The target is tRNA pseudouridine synthase A from Parvibaculum lavamentivorans.

Target sequence: MPRYKLTIEYDGSPFVGWQAQTNGRSVQQVLEEGIKGFCGQELKIFGAGRTDAGVHALGQVAHVDFETPVAPDTLRDAVNAHMRPHPVAIVEAEEVPDSFEARFSAVKRHYMYRIVNRRAPLTLDRGQAWLVHKTLDADAMHDAAQALVGNHDFTTFRSVQCQAKSPVKTVDEISVSRYADEIEIVCRARSFLHNQVRSFVGTLKMVGDGSWTRRKVEKALAAKDRAACGPVAPPDGLYLLQVDYE

Starting nanobody, numbered sequentially along the chain: EVQLLESGGGEVQPGGSLRLSCAASGFTFDVSYMSWYRQAPGKQREWVSVITLNGRTRYAESVKGRFTISRDNAKNTLYLQMSSLRAEDTAVYYCAKNRLGGGGREDSSVNYWGQGTLVTVKP

This is the structural model for those sequences.
Amino acid sequence: MPRYKLTIEYDGSPFVGWQAQTNGRSVQQVLEEGIKGFCGQELKIFGAGRTDAGVHALGQVAHVDFETPVAPDTLRDAVNAHMRPHPVAIVEAEEVPDSFEARFSAVKRHYMYRIVNRRAPLTLDRGQAWLVHKTLDADAMHDAAQALVGNHDFTTFRSVQCQAKSPVKTVDEISVSRYADEIEIVCRARSFLHNQVRSFVGTLKMVGDGSWTRRKVEKALAAKDRAACGPVAPPDGLYLLQVDYE
Amino acid sequence: EVQLLESGGGEVQPGGSLRLSCAASGFTFDVSYMSWYRQAPGKQREWVSVITLNGRTRYAESVKGRFTISRDNAKNTLYLQMSSLRAEDTAVYYCAKNRLGGGGREDSSVNYWGQGTLVTVKP
Repeated sequence: MPRYKLTIEYDGSPFVGWQAQTNGRSVQQVLEEGIKGFCGQELKIFGAGRTDAGVHALGQVAHVDFETPVAPDTLRDAVNAHMRPHPVAIVEAEEVPDSFEARFSAVKRHYMYRIVNRRAPLTLDRGQAWLVHKTLDADAMHDAAQALVGNHDFTTFRSVQCQAKSPVKTVDEISVSRYADEIEIVCRARSFLHNQVRSFVGTLKMVGDGSWTRRKVEKALAAKDRAACGPVAPPDGLYLLQVDYE
Repeated sequence: EVQLLESGGGEVQPGGSLRLSCAASGFTFDVSYMSWYRQAPGKQREWVSVITLNGRTRYAESVKGRFTISRDNAKNTLYLQMSSLRAEDTAVYYCAKNRLGGGGREDSSVNYWGQGTLVTVKP
């Protein structure tokens, strides 16, 4: 069966997450319905990573096996037509070998988190960023983030529902940048634990507002205890930017 | 601190070519959408081109086929190769950092503007 790699963009705000569920509409469901609309068959797709309810993507990756060959551009265009008006789009489709696995072949995942740091409410950015009223020190956040870079036991920063076999991960980069009212936090690693990036951001926000120091971040990491984590940042500001396969 | 420093502007004859550069710092360049805009005297600033983090490009109809946007992530540098220049291409050209990607070329998501570099196409 020919296999296709799909690069997918979505606004996560109306969805219960990536994963198909019985309690609301998911991104996976919209994609599978679009595929059924194109080819008449109920084909399953397999994503590189689950994004929670409200989390966005510019470069989610999934694979799907068709029963017969399809031109990749036809697949993209036809499935996109069947997904309207949902805010989900296939931005690229590519035939790949059967050995390709969207989740397990991935070598790096890139996330960005957006904070809008101002007192005024969000308008055009509703559901697209985390509004934080209290002034944040982005340089302090960046400095504290360096305590979380590298190979660590990240038990403190994973959700209680995380089913990963090990809490040990290697985080390659965390960087925090500010320009005017915008703060961007970029996180890169081969893989992340459930809620890990949002837990990082929530903890770094506590540093930014002066409630925590870098030392407290270090103690939280060393505690290996979920109760030591700062609050989990809302999904509104989180974007899966890109998944690398080589 | 974010910086966008354009260079490569100057005077050129019609039909000529120029390459603009934009040196970027203070943000994570390789995961950002980057754009060129231009403003002719007495006119509103207009979008010229965008390049996504994945290297996909889009162009204003007035420049399509003549201008090429590119990026060098190792050098944190954005480029605009301009060829077949016309008098109406005379403008100050601005490098721009967008917030995350989105819809079309008119997306109001520009986070930061460079100071601009002047391109003059002489009659």

All structures and binding effects described here are computed, and none is measured.

## Candidate 1

The binder receives Thr28→Ile, Asp30→Gly, Leu100→Pro and Asn111→Asp. In CDR1, Thr28 contacts the target's Ser175 and Val186, and Asp30 forms a salt bridge with its Arg188. In CDR3, Leu100 nestles among target Leu58, Met112, Arg114, Tyr239 and Leu241, while Asn111 touches target Tyr179 and hydrogen-bonds to Glu184.

With these mutations, the predicted complex seems more loosely bound than the starting one. No reliable pose emerges, so new contacts cannot be assigned. Plausibly, glycine forfeits the salt bridge, proline lacks leucine's reach, and aspartate repels target Glu184.

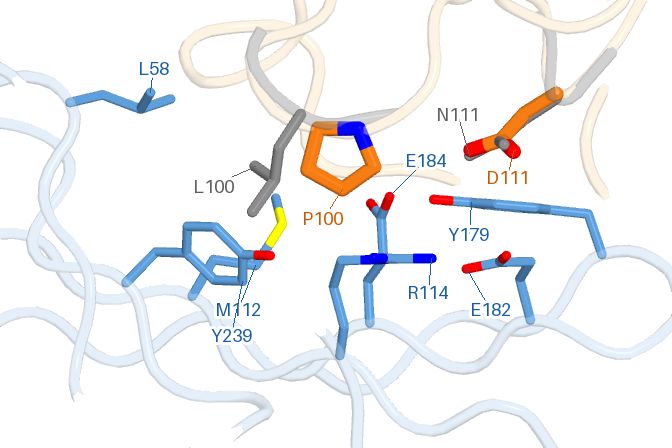
Leu100→Pro and Asn111→Asp overlaid on the earlier pose, with old side chains gray, new ones orange and target residues, including Met112 and Glu184, blue. Each close-up shows one of several predicted models, with close polar atoms joined by dashes; only those that persist from model to model count as bonds in the text.

## Candidate 2

The mutations are Leu53→Ile, Arg56→Tyr, Lys97→Thr and Arg99→Tyr. Leu53 rests on target Leu241. Arg56, Lys97 and Arg99 form salt bridges with target Glu92, Glu184 and Asp125, respectively.

In this variant, the predicted bond with the target is far weaker than in the running best, still the starting design. The pose is uncertain, but removing three positive charges that each had an acidic partner is a likely cause.

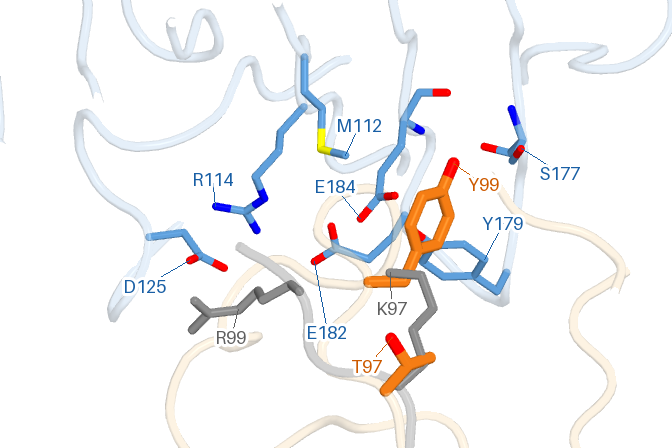
Arg99→Tyr and Lys97→Thr overlaid on the earlier pose, with target Asp125, Tyr179 and Glu184.

## Candidate 3

The binder is changed by Thr28→Ile, Asp30→Glu, Leu100→Pro and Gly102→Ser. Thr28 hydrogen-bonds to target Ser175, Asp30 pairs with target Arg188, and Leu100 covers the patch around target Met112. Gly102 has no lasting contact.

What follows for predicted binding is severe impairment, with no dependable pose. Glutamate preserves the charge at position 30, so suspicion falls on Ile28 and Pro100, both shared with candidate 1, though neither is tested alone.

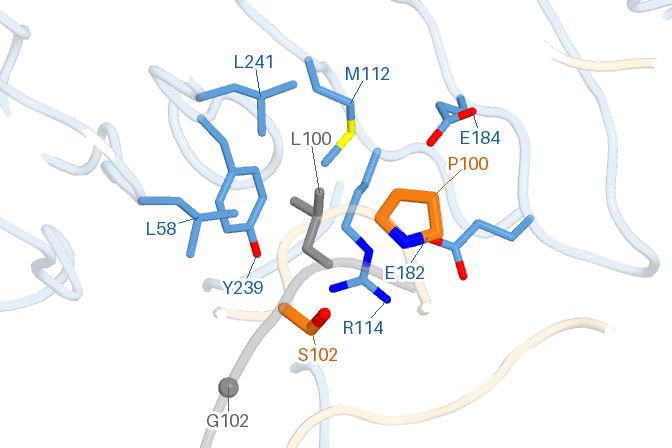
Leu100→Pro and Gly102→Ser, with target Leu58, Met112 and Tyr239.

## Candidate 4

Asp30→Gly accompanies three CDR2 mutations: Leu53→Asp, Asn54→Val and Arg56→His. Asp30 and Arg56 pair with target Arg188 and Glu92, Leu53 lies against target Leu241, and Asn54 only grazes target Gln242.

The computation classes this mutant as strongly affinity-reducing and cannot place it reliably. Two salt bridges are probably lost, and aspartate beside a nonpolar leucine may shed water without gaining a charged partner.

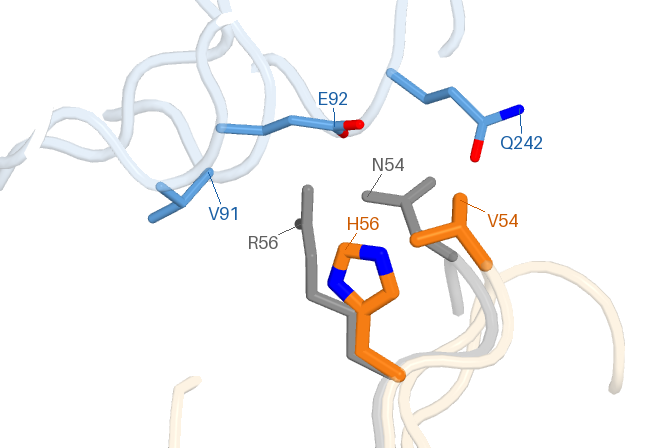
Arg56→His and Asn54→Val overlaid on the earlier pose, with target Val91, Glu92 and Gln242.

## Candidate 5

The mutations are Asn54→Leu and Asn111→His. Asn54 scarcely reaches target Gln242, while Asn111 touches target Tyr179 and hydrogen-bonds to Glu184.

After these mutations, the binder is predicted to hold the target far more tightly than the running best does. Leu54 now packs against target Gln242. His111 keeps the contact with target Tyr179 and both touches and hydrogen-bonds to Glu182. Leucine offers more nonpolar surface, and histidine combines a flat ring with polar nitrogens, so either could explain the gain. Both are carried forward.

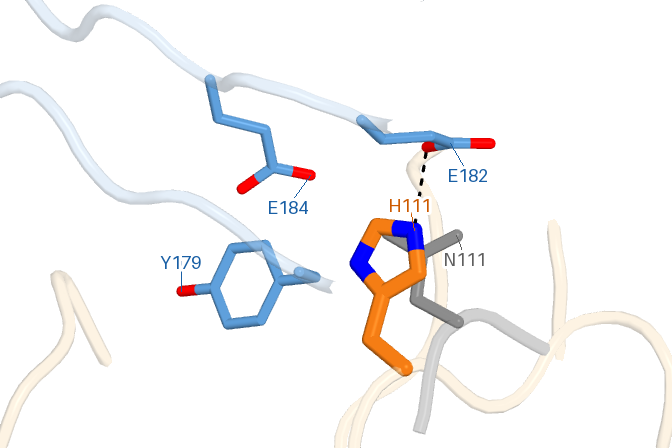
Asn111→His, with target Tyr179, Glu182 and Glu184.

## Candidate 6

Next come Arg56→Tyr and Arg99→Gln. In the new running best, Arg56 lies against target Val91 and hydrogen-bonds to its backbone, while Arg99 sits near the like-charged target Arg114.

In this model, the pair appears to leave the binder much worse at binding the target, and its placement is unresolved. Any relief of charge repulsion is apparently outweighed, perhaps because rigid tyrosine cannot reproduce arginine's bond to the backbone.

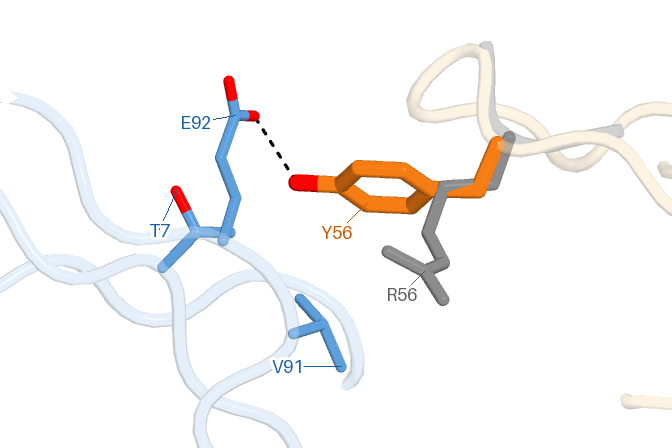
Arg56→Tyr, with target Thr7, Val91 and Glu92.

## Candidate 7

This candidate carries Thr28→Pro and Gly101→Leu. Thr28 rests on target Val186, and Gly101 has no consistent partner.

With these mutations, the modelled complex seems more tightly bound. Pro28 retains the contact with target Val186, and Leu101 reaches target Leu58. The added hydrophobic contact may help, as may a CDR1 stiffened by proline. This becomes the running best.

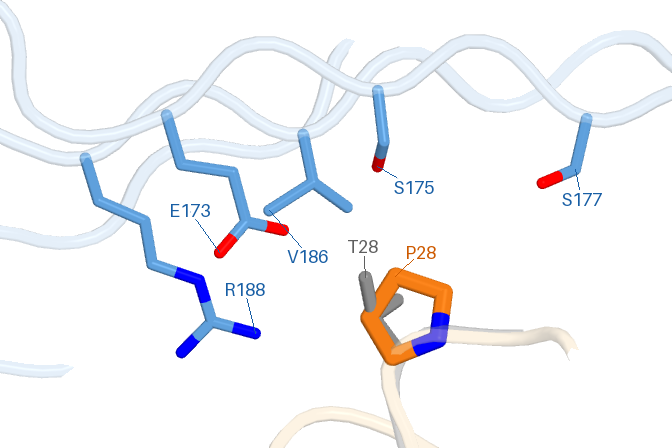
Thr28→Pro, with target Ser175, Val186 and Arg188.

## Candidate 8

The mutations are Phe27→Tyr, Asp30→Gln, Lys97→Tyr and Leu100→Ala. Phe27 brushes target Tyr179, Asp30 and Lys97 pair with target Arg188 and Glu184, and Leu100 occupies the target's Met112 patch.

In this variant, the computed bond with the target is far weaker than in the running best. No trustworthy pose is found. Neutral residues cannot keep the salt bridges, and alanine's methyl group probably leaves much of the patch uncovered.

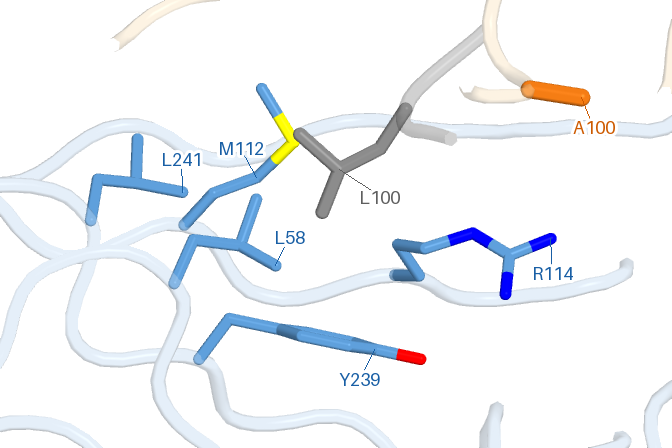
Leu100→Ala overlaid on the earlier pose, with target Leu58, Met112, Arg114, Tyr239 and Leu241.

## Candidate 9

The binder is changed by Leu53→Asn and Glu106→Asp. Leu53 packs against target Leu241, while Glu106 in CDR3 makes no stable contact.

The predicted consequence is impaired binding. Asn53 hydrogen-bonds to the target's Leu241 backbone and to its Gln242, and binder Tyr33 gains contact with target Leu58. New hydrogen bonds replace bonds to water, so here they may not repay the lost hydrophobic packing. An effect of Asp106 cannot be excluded.

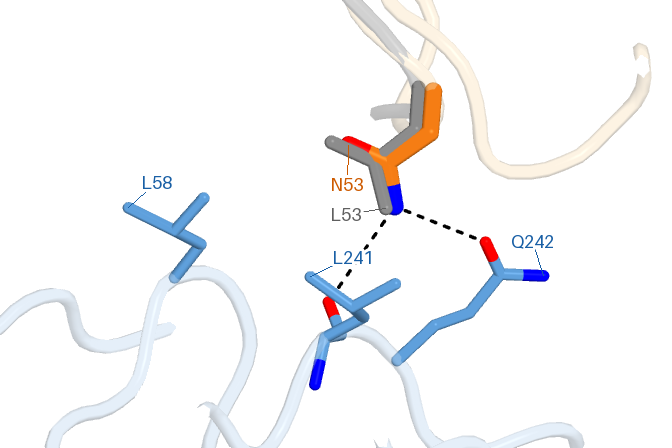
Leu53→Asn, with target Leu58, Leu241 and Gln242.

## Candidate 10

Leu53→Asn now comes with Gly102→Ala. Leu53 again starts against target Leu241, and Gly102 has no regular partner.

This mutant is classed as affinity-reducing in the prediction. Asn53 hydrogen-bonds to target Gln242, and binder Arg99 gains a salt bridge with target Glu182. Lost leucine packing may outweigh both, or alanine may restrict a loop shape that glycine allows.

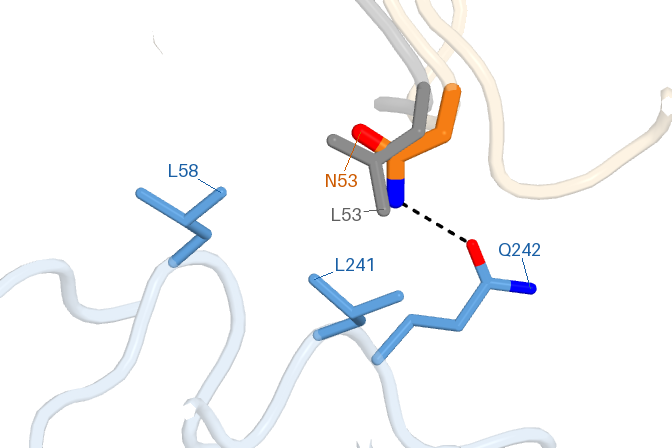
Leu53→Asn, shown with the target's Leu58, Leu241 and Gln242.

## Candidate 11

The mutations are Asp30→Asn, Tyr33→Trp, Leu53→Lys and Arg99→Lys. Asp30 pairs with target Arg188, Tyr33 skims target Leu58, Leu53 meets target Leu241, and Arg99 lies near target Arg114.

After these mutations, the binder is expected to hold on far more loosely than the running best does. Its pose is unsettled. Asparagine resembles aspartate but lacks the charge for a salt bridge, and bulky tryptophan or charged Lys53 may suit the target's leucines poorly.

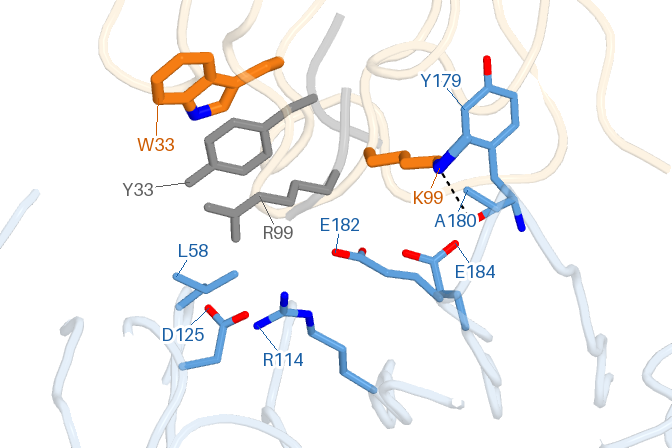
Arg99→Lys and Tyr33→Trp, with target Leu58, Arg114 and Asp125.

## Candidate 12

This candidate combines Tyr33→Phe, Leu53→Asn, Gly55→Asp and Asp107→Glu. Tyr33 lightly touches target Leu58, Leu53 rests on target Leu241, and neither Gly55 nor Asp107 has a persistent contact.

In this model, the combination appears to leave the binder better at binding the target, and all four mutations are carried forward. Phe33 packs against target Leu58, Asn53 hydrogen-bonds to the backbone of target Leu241, and binder Val31 gains contact with target Arg188. Asp55 and Glu107 still lack steady partners.

Because Asn53 also appears in two losing candidates, its companions probably matter. Removing tyrosine's hydroxyl may let the ring settle against leucine, but no variant isolates that effect.

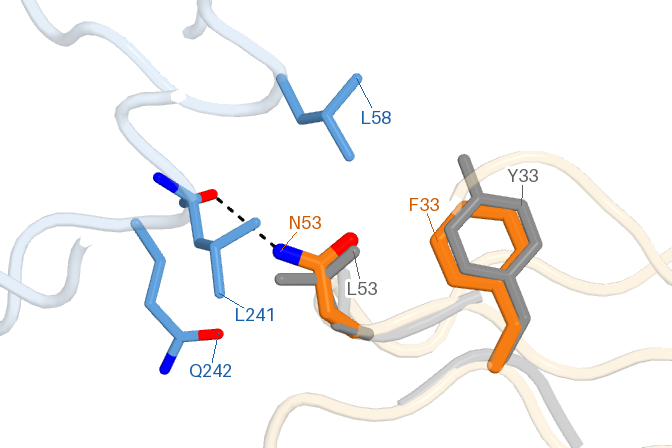
Leu53→Asn and Tyr33→Phe, with target Leu58, Leu241 and Gln242.

## Candidate 13

The mutations are Phe27→Trp, Pro28→Val, Asp30→Asn and Arg99→Glu. Phe27 grazes target Tyr179, Pro28 sits on target Val186, Asp30 pairs with target Arg188, and Arg99 neighbors target Arg114.

With these mutations, the predicted complex seems much more loosely bound and has no well-defined pose. Glu99 could in principle attract target Arg114, but losing the Asp30 charge and reshaping CDR1 may cost more.

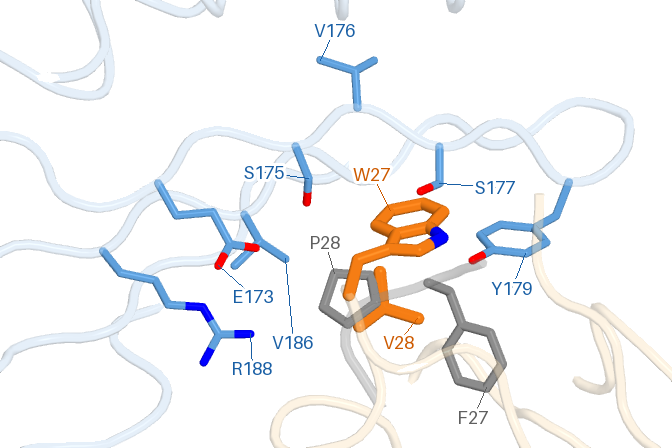
Phe27→Trp and Pro28→Val overlaid on the earlier pose, with target Tyr179, Val186 and Arg188.

## Candidate 14

Here the binder takes Asp30→Glu, Leu54→Asn, Leu100→Pro and His111→Asn. Asp30, Leu54 and Leu100 meet the target's Arg188, Gln242 and Met112 patch, respectively. His111 lies against target Tyr179 and now hydrogen-bonds to both Glu182 and Glu184.

In this variant, the modelled bond with the target is far weaker than in the running best. The new contacts cannot be read reliably. Undoing candidate 5 probably hurts, and proline at position 100 may add to the loss.

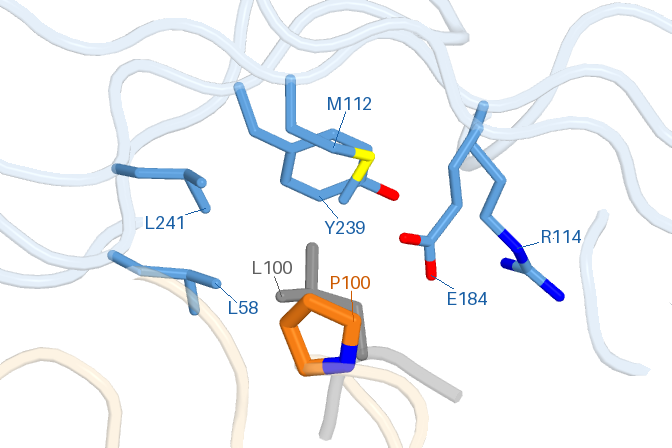
Leu100→Pro, with target Leu58, Met112, Tyr239 and Leu241.

## Candidate 15

The binder is changed by Phe27→His, Val31→Phe, Leu100→Phe and His111→Ala. Phe27 brushes target Tyr179, and Val31 fits among target His110, Val186, Arg188 and Leu241. Leu100 covers the target's Met112 patch, and His111 bonds to its Glu182 and Glu184.

What follows is a large impairment of predicted binding, without a credible pose. Phenylalanine may be too bulky for sites that suit valine and leucine, and alanine cannot make histidine's side-chain hydrogen bonds.

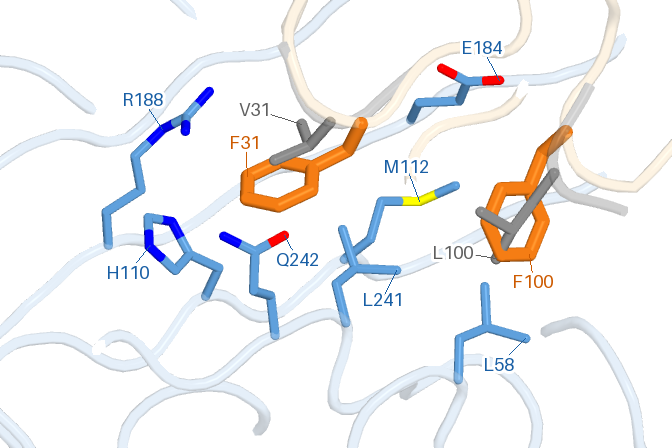
Leu100→Phe and Val31→Phe, with target His110, Met112, Arg188 and Leu241.

## Candidate 16

The mutations are Pro28→Thr, Leu54→Asn, Gly102→Ser and His111→Asn. Pro28 touches target Val186, Leu54 meets target Gln242, and His111 engages target Tyr179, Glu182 and Glu184. Gly102 has no lasting contact.

The computed classification is strongly affinity-reducing, and the binder's position is uncertain. Three mutations restore starting residues, which suggests that Pro28, Leu54 and His111 matter as a group, although Ser102 may share the blame.

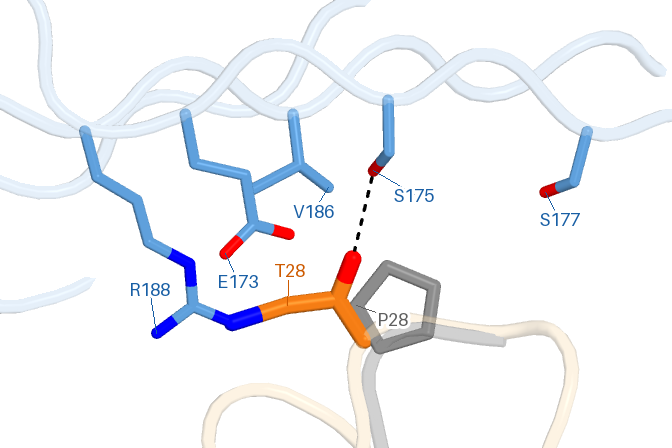
Pro28→Thr, with target Ser175, Val186 and Arg188.

## The resulting design

Candidate 12 is the best overall, with a confidently modelled interface and far better predicted binding than the start. It carries Thr28→Pro, Tyr33→Phe, Leu53→Asn, Asn54→Leu, Gly55→Asp, Gly101→Leu, Asp107→Glu and Asn111→His.

Final sequence: EVQLLESGGGEVQPGGSLRLSCAASGFPFDVSFMSWYRQAPGKQREWVSVITNLDRTRYAESVKGRFTISRDNAKNTLYLQMSSLRAEDTAVYYCAKNRLLGGGREESSVHYWGQGTLVTVKP

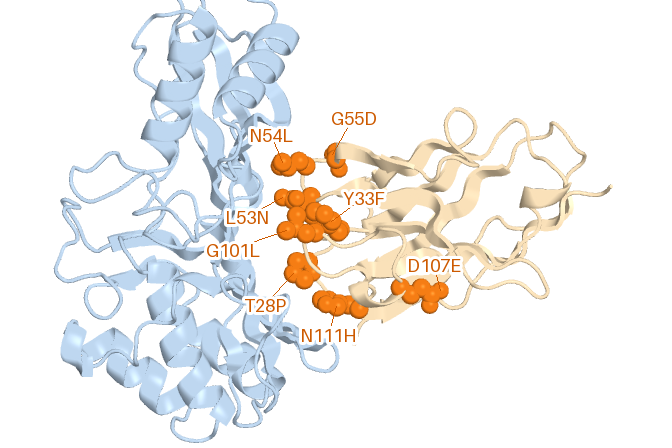
The whole final complex, with the target pale blue, the binder pale orange and side chains that differ from the start as orange spheres.

## What this target wants

On this surface, made mostly of strands, the predictions favor nonpolar side chains of fitting size. Binder Leu100 covers the target's Met112 patch, and Val31 fits among target His110, Val186, Arg188 and Leu241. Around them, Phe33 and Leu101 meet target Leu58, Pro28 meets target Val186, and Leu54 meets target Gln242.

They also favor matched polar partners: Asp30 for target Arg188, Lys97 for target Glu184, Arg56 for the backbone of target Val91, and a hydrogen-bonding ring, His111, for target Tyr179, Glu182 and Glu184. Position 53 takes leucine or asparagine beside target Leu241, apparently depending on the other mutations.

The predictions disfavor combinations that replace Asp30, even with glutamate, put proline, alanine or phenylalanine at position 100, enlarge Val31, or remove His111. The same holds for those replacing Arg56, Lys97 or Arg99, despite the like charge near Arg99. Every candidate changes several residues, so each preference for a single position remains an inference.